# Refining a minibinder against a fungal DUF4440 protein

The target was a DUF4440 domain-containing protein from Hypocreales, and the sequence used may be just one domain of it. All structures and outcomes described here were computed, and none was measured.

Target sequence: MGEPKKGTILARNKEGTLEASALLWRALTSDKPETFRKYVTKDAVLAEPDRRVYSPKTEPTLDEYIEDDYEPWTAYKIHGEPEFVEIDMMASALTYRVTAWKLKGGEMVATEGWCSSVFRQGPGGDWRCCCHHMAKI

Starting design: MKKKKLSKKELQEKVKSLLEEILEEAEENNDKEKAEFIKKKLRKLKNNPEEYKEIMFKVVTKFSKFSKEKAEKFAKLLRKIQRYEQEEKAR

A model of the two together, with the target as the first chain:
Amino acid sequence: MGEPKKGTILARNKEGTLEASALLWRALTSDKPETFRKYVTKDAVLAEPDRRVYSPKTEPTLDEYIEDDYEPWTAYKIHGEPEFVEIDMMASALTYRVTAWKLKGGEMVATEGWCSSVFRQGPGGDWRCCCHHMAKI
Amino acid sequence: MKKKKLSKKELQEKVKSLLEEILEEAEENNDKEKAEFIKKKLRKLKNNPEEYKEIMFKVVTKFSKFSKEKAEKFAKLLRKIQRYEQEEKAR
Repeated sequence: MGEPKKGTILARNKEGTLEASALLWRALTSDKPETFRKYVTKDAVLAEPDRRVYSPKTEPTLDEYIEDDYEPWTAYKIHGEPEFVEIDMMASALTYRVTAWKLKGGEMVATEGWCSSVFRQGPGGDWRCCCHHMAKI
Repeated sequence: MKKKKLSKKELQEKVKSLLEEILEEAEENNDKEKAEFIKKKLRKLKNNPEEYKEIMFKVVTKFSKFSKEKAEKFAKLLRKIQRYEQEEKAR
């Protein structure tokens, strides 16, 4: 395996990570399970603001939750610049504050939270979320 | 990927129209605080149309409750704006 150029690889990984974060949130705001499967890994862990956690090992599994029970966010706003963490050449994380809204009756109900999203680069060079935690403030 | 999706200008016009509807509702209800806030946002939108998304966020942050009809319009428009902005970032 060739030695990667540190500055070039880091810059590309950050760009890929930010794009993957945007696609993660496209999935989180979608009512279509196939969008979620496109941008989130099969082995992913999702920790929701209500402190429930979903993974391939939980009951229900993440896939079952997304198919049957998931309620998408209506809108979201990420505050400021996400903090980027290089874990290794093929793994990264973002930490950021978010406001996310769900429409409930006549009300846009806000949830304020801190998110940590973890990403893994796939064989094709694409980055996909493998762990997403939204901690309610 | 601007197939049959609304343009930025069309989204800005829809934001203006929705805020005008919300203002009328606030005035009919004698909600002076909401009415003054929405008037300020309409002036900001006129002077700075590029801020249409941030204006929508400021409105929903300040006032979360609307009539059911306006809440649904607000939510639908926000989703369209968000999709538009996501597609612009991906280009």

The 91-residue binder met the target through helix 3, helix 4 and the loop between them. On helix 3, E54 formed a salt bridge with target K77, F57 lay against target Y76, K77 and W101, and V60 touched target W101 and M108. In the loop, S64 and F66 made backbone hydrogen bonds to target M108 and G106, respectively.

Along helix 4, binder A71 sat against target G106, binder A75 against target L103, and binder L78 against target A75. Farther on, binder R79 and R83 hydrogen-bonded to target T29, and binder Q82 and Q86 to target Y76. Every change below was made to the binder, on the best design so far.

## 1. F57→H

F57→H was predicted to be very damaging. The phenylalanine on helix 3 had rested against target Y76, K77 and W101, whereas histidine kept K77 and W101 but lost Y76. Histidine is also aromatic, but its smaller, more polar ring was probably a poor cover for this patch of rings and lysine carbons. The change was dropped.

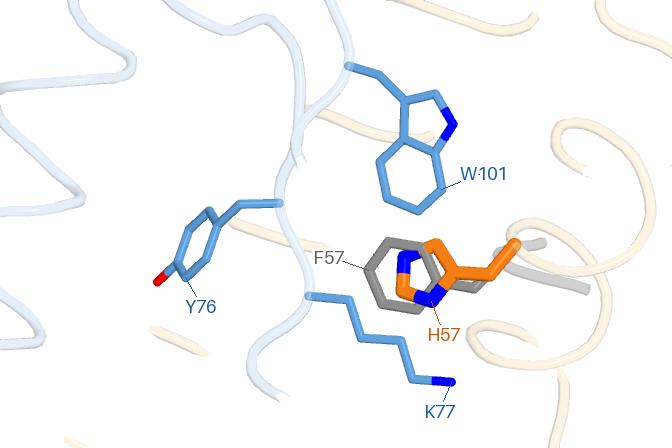
F57→H beside target Y76, K77 and W101, with the old side chain in gray, the new one in orange and target residues in blue. Throughout, dashed lines are the polar contacts of just the one model drawn; the text counts only contacts that most of the models share.

## 2. A71→L

The design carrying A71→L ranked far lower and was discarded. The alanine, early in helix 4, had sat against target G106. With leucine, the binder could not be placed reliably, so its new contacts are unknown. Glycine lets a partner come very close to the backbone, and the likely reading is that there was no room for a larger side chain.

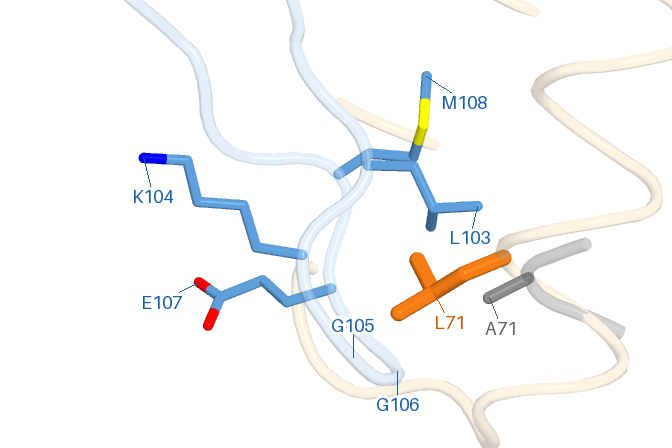
A71→L, laid onto the earlier design's pose, beside target residues L103 through M108.

## 3. S64→P

S64→P was computed to be favorable. The loop serine had hydrogen-bonded to target E107 and, backbone to backbone, to target M108. Proline kept the backbone bond but gave up the one to E107, and binder A75 lost its contact with target L103.

These losses do not explain a gain. Proline restricts backbone motion, so it may have held the loop in a shape suited to pairing with the target. This became the best design so far.

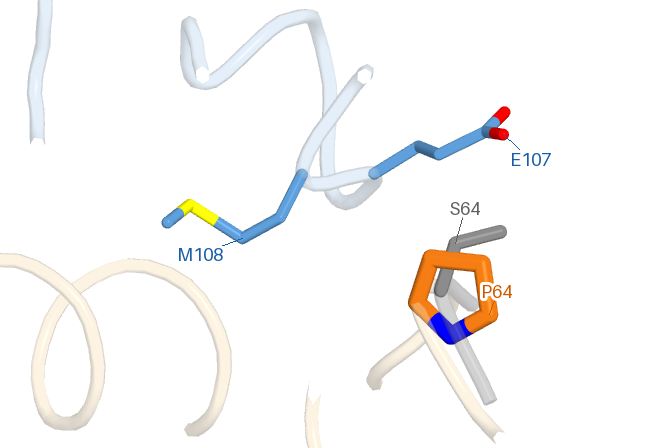
S64→P beside target E107 and M108.

## 4. V60→I

V60→I was expected to help. On helix 3, isoleucine touched the same target residues as valine, W101 and M108. It is branched like valine but one carbon larger, and plausibly filled this hydrophobic spot more fully. Elsewhere, binder Q86 exchanged a hydrogen bond to the backbone of target A22 for packing against target R26. I60 was carried forward alongside P64.

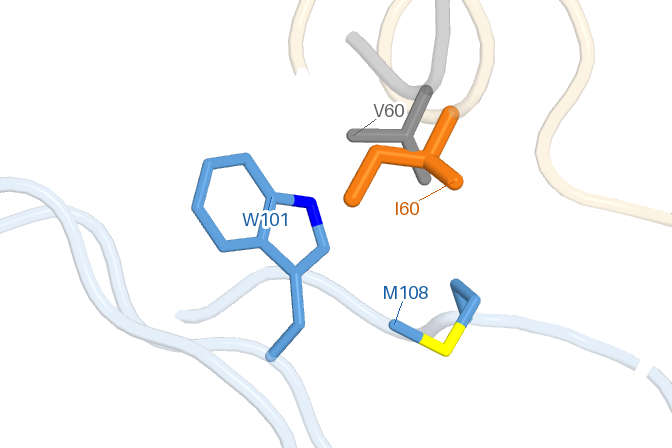
V60→I beside target W101 and M108.

## 5. L78→N

L78→N was predicted to be very harmful. Like the leucine on helix 4, asparagine touched target A75, and it added a hydrogen bond to the backbone of target Y76. The binder also shifted. Its F66, F74 and A75 gained contacts with target M108, A75 and T74, respectively, while its K65 left target E107, its A71 left target G106, and its R79 lost a bond to the backbone of target W73.

The new hydrogen bond apparently could not repay the loss of nonpolar packing and the altered fit. Leucine stayed.

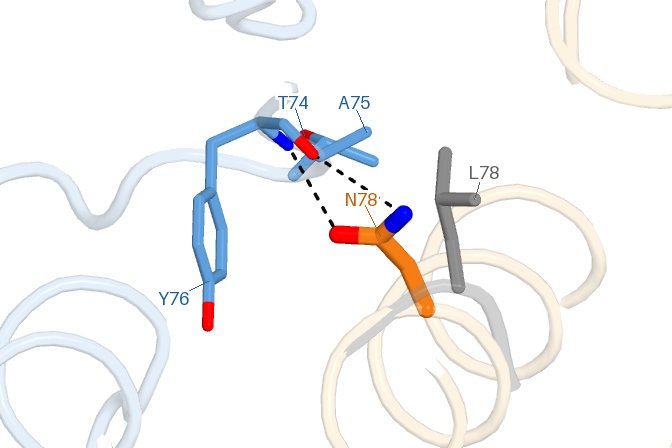
L78→N beside target T74, A75 and Y76, with the old binder laid onto the new pose.

## 6. K68→E

K68→E was predicted to be tolerated, with no gain. The lysine near the start of helix 4 had no consistent target contact, and glutamate only grazed target G105 and G106. Neither offers a charged partner, which may be why reversing the charge mattered little. The change was not kept.

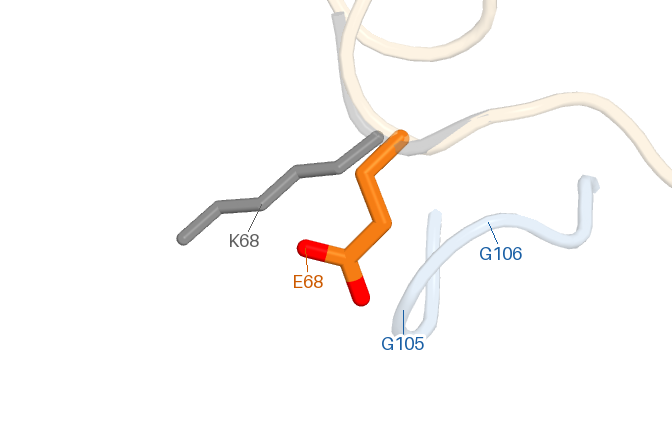
K68→E beside target G105 and G106.

## 7. E72→R

With E72→R, the design ranked about level with the best design so far. Both side chains at this helix 4 position just brushed target L103. A leucine side chain offers nothing for either charge to pair with, consistent with the flat result. E72 remained.

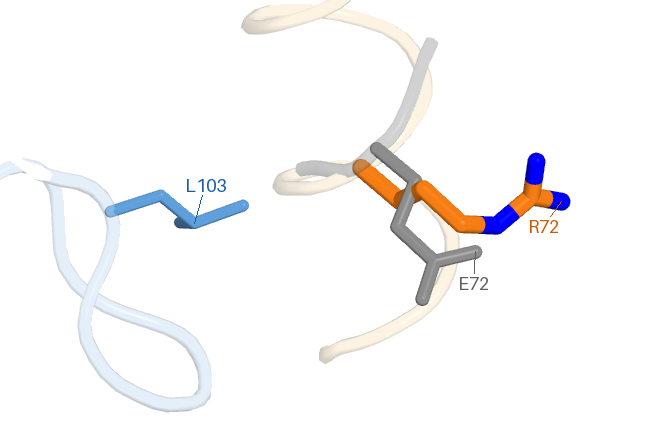
E72→R beside target L103.

## 8. E72→A

E72→A was computed to be neutral and was set aside. Alanine had the same marginal contact with target L103 as glutamate. Removing most of a side chain tests what it contributes, and this glutamate seemed to contribute little.

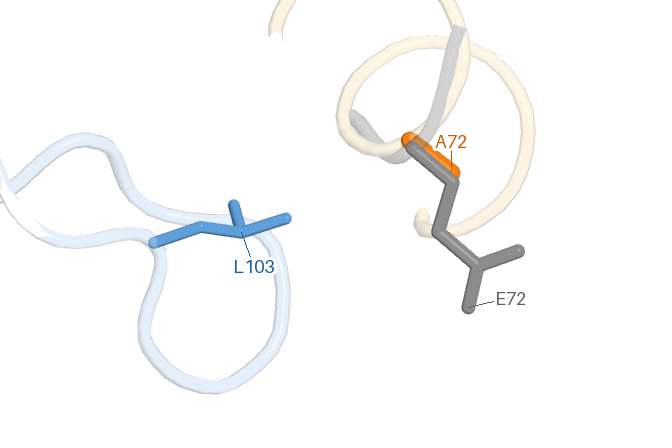
E72→A beside target L103.

## 9. Q86→E

Q86→E was predicted to be harmless but no improvement. Glutamine, late in helix 4, had lain against target R26 and hydrogen-bonded to target Y76. Glutamate did both and added a salt bridge with R26. A charged group must shed water to form such a pair, a cost that may have cancelled the attraction. Q86 was retained.

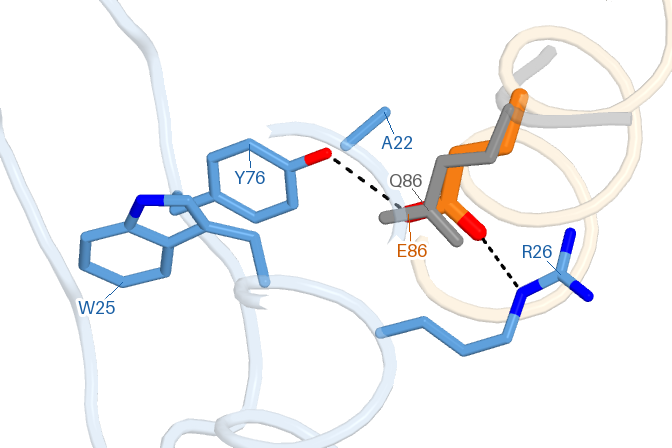
Q86→E beside target A22, W25, R26 and Y76.

## 10. E87→Q

E87→Q was expected neither to help nor to hurt. The glutamate on helix 4 had formed a salt bridge with target R26, while the uncharged glutamine found no lasting contact. Removing a bridge to R26 thus mattered as little as adding one had. The change was not adopted.

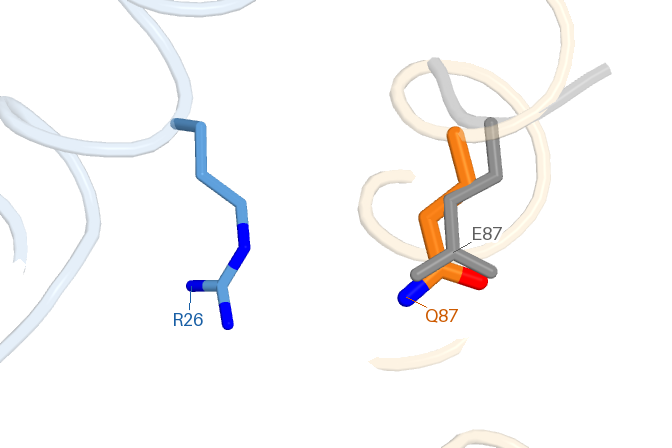
E87→Q beside target R26.

## 11. E72→W

The E72→W design ranked much the same as the best design so far and was left behind. Even tryptophan only skimmed target L103, as glutamate had. With acidic, basic, small and bulky residues all faring alike, position 72 appeared too peripheral for its chemistry to count.

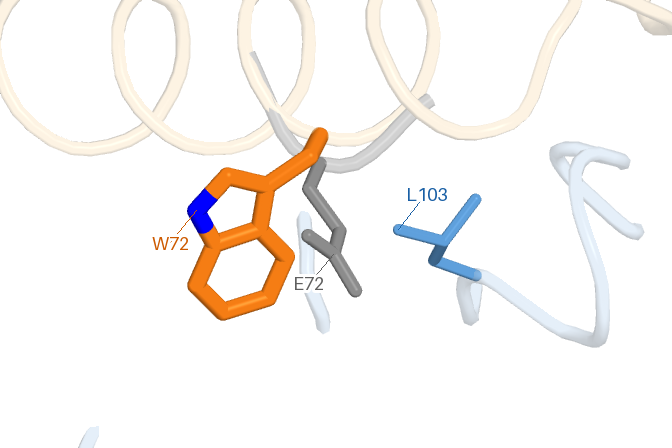
E72→W beside target L103.

## 12. Q82→T

Q82→T was computed to be unfavorable. From helix 4, glutamine had hydrogen-bonded to the backbone of target T74 and Y76 and lain against target A75 and Y76. Threonine kept only the packing with Y76, although binder Q86 gained hydrogen bonds to target T29 and the backbone of target W25.

Glutamine's amide can both donate and accept hydrogen bonds at the end of a long arm. Threonine was probably too short to reach the same backbone groups, and Q82 stayed.

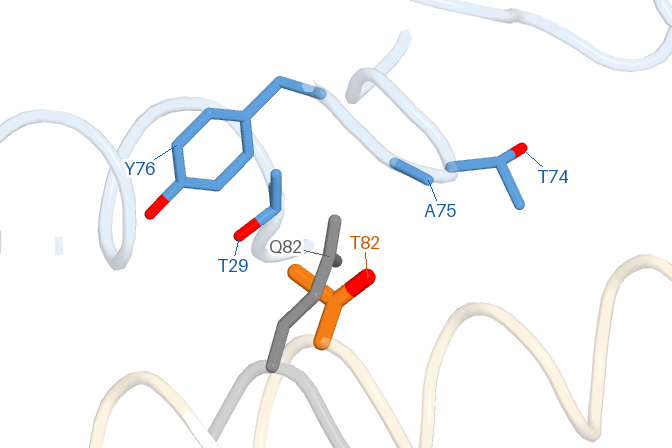
Q82→T beside target T29, T74, A75 and Y76.

## 13. E87→D

E87→D was predicted to be tolerated without benefit. Aspartate, one carbon shorter than glutamate, preserved the salt bridge with target R26. Since glutamine had done as well with no bridge, this pairing seemed to carry little weight. E87 was left in place.

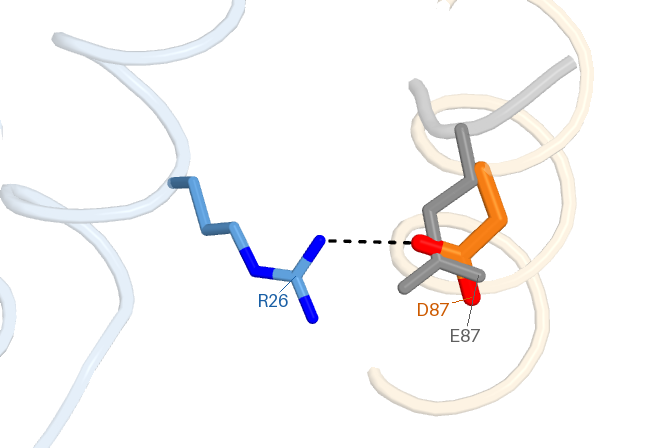
E87→D beside target R26.

## 14. F57→D

F57→D was expected to hurt badly. In the best design so far, phenylalanine lay against target K77 and W101, and aspartate kept only W101. Binder E54 also lost its salt bridge with target K77, while binder K53 gained a hydrogen bond to the backbone of target Y76.

An acid near a lysine might look attractive, but aspartate formed no bridge to K77. Together with the histidine result, this suggested a need for a large nonpolar surface here. F57 was retained.

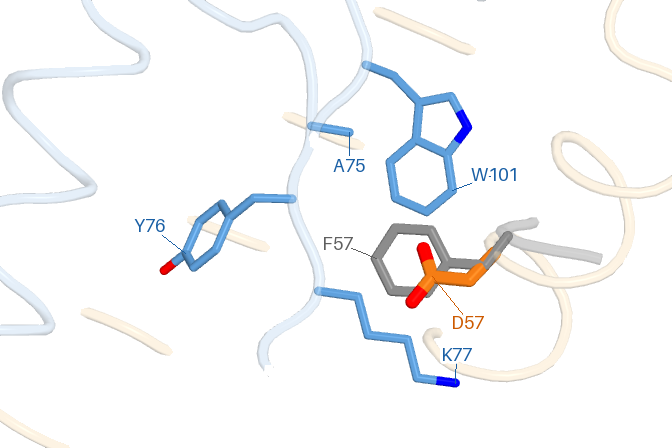
F57→D beside target A75, Y76, K77 and W101.

## 15. K89→I

K89→I was predicted to be advantageous. The lysine near the end of helix 4 had made no persistent contact, whereas isoleucine settled against target E19 and A22. A compact hydrophobic side chain can cover an alanine methyl group and the carbons of a glutamate, so it probably extended the interface along this target helix. I89 joined P64 and I60 in the best design so far.

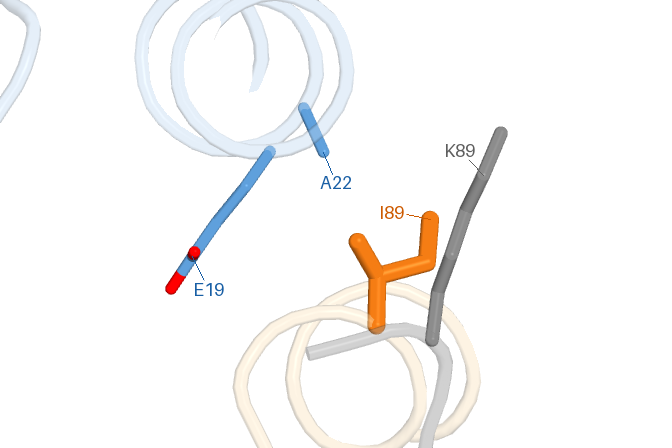
K89→I beside target E19 and A22.

## 16. P64→S

Reverting the loop with P64→S gave a design that ranked lower. Serine restored the hydrogen bond to target E107, and both residues made the backbone bond to target M108. Proline was thus preferred again, now with I60 and I89 present, supporting the inference that loop shape mattered more than the bond to E107. P64 stayed.

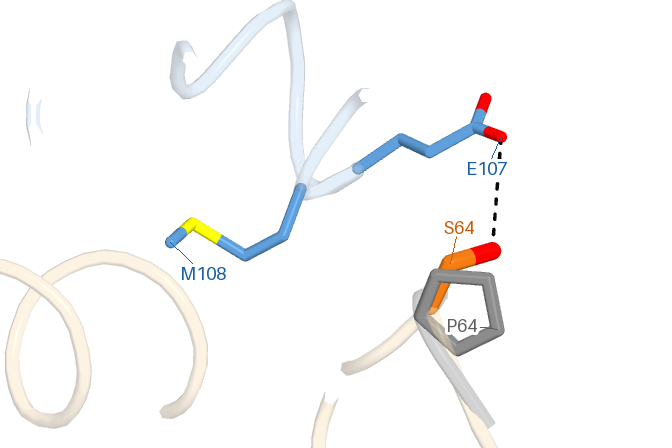
P64→S beside target E107 and M108.

## 17. A90→V

A90→V was computed to make no clear difference. Alanine, at the tip of helix 4, had only grazed target E19, while valine lay against both E19 and target L23. Helix ends often fray, which may limit the value of added packing there. The change was not kept.

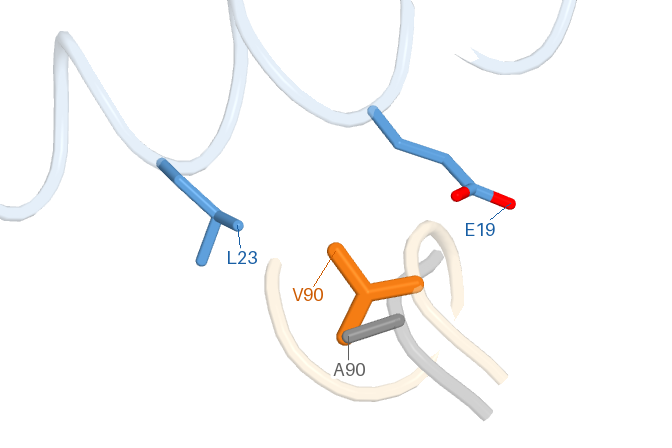
A90→V beside target E19 and L23.

## The final design

The best design overall combined V60→I, S64→P and K89→I. It ranked far higher than the starting design, and its interface was predicted with confidence.

Final sequence: MKKKKLSKKELQEKVKSLLEEILEEAEENNDKEKAEFIKKKLRKLKNNPEEYKEIMFKVITKFPKFSKEKAEKFAKLLRKIQRYEQEEIAR

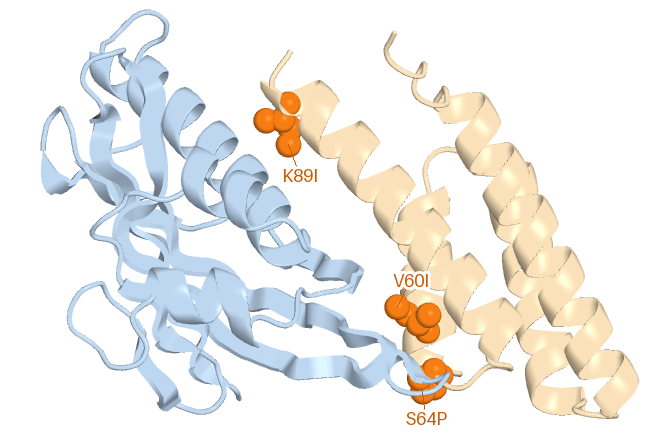
The whole final complex, with the target in pale blue, the binder in pale orange and the side chains that differ from the start as orange spheres.

## What this target wants from a binder

The predictions favored nonpolar side chains sized to their sites: phenylalanine at binder position 57 against target Y76, K77 and W101, isoleucine at 60 against target W101 and M108, leucine at 78 against target A75, and isoleucine at 89 against target E19 and A22. At 71, close to target G106, they favored a small alanine.

The preferred polar contacts reached the target's backbone, with proline at binder position 64 pairing with target M108 and glutamine at 82 bonding to target T74 and Y76. Binder E54, F66, R79 and R83 also made contacts in the final model, but were never varied.

The predictions argued against smaller polar residues at binder positions 57 and 78, bulk at 71, and a shorter side chain at 82. They showed little return from the changes at 68, 72 and 90, or from salt bridges between positions 86 or 87 and target R26.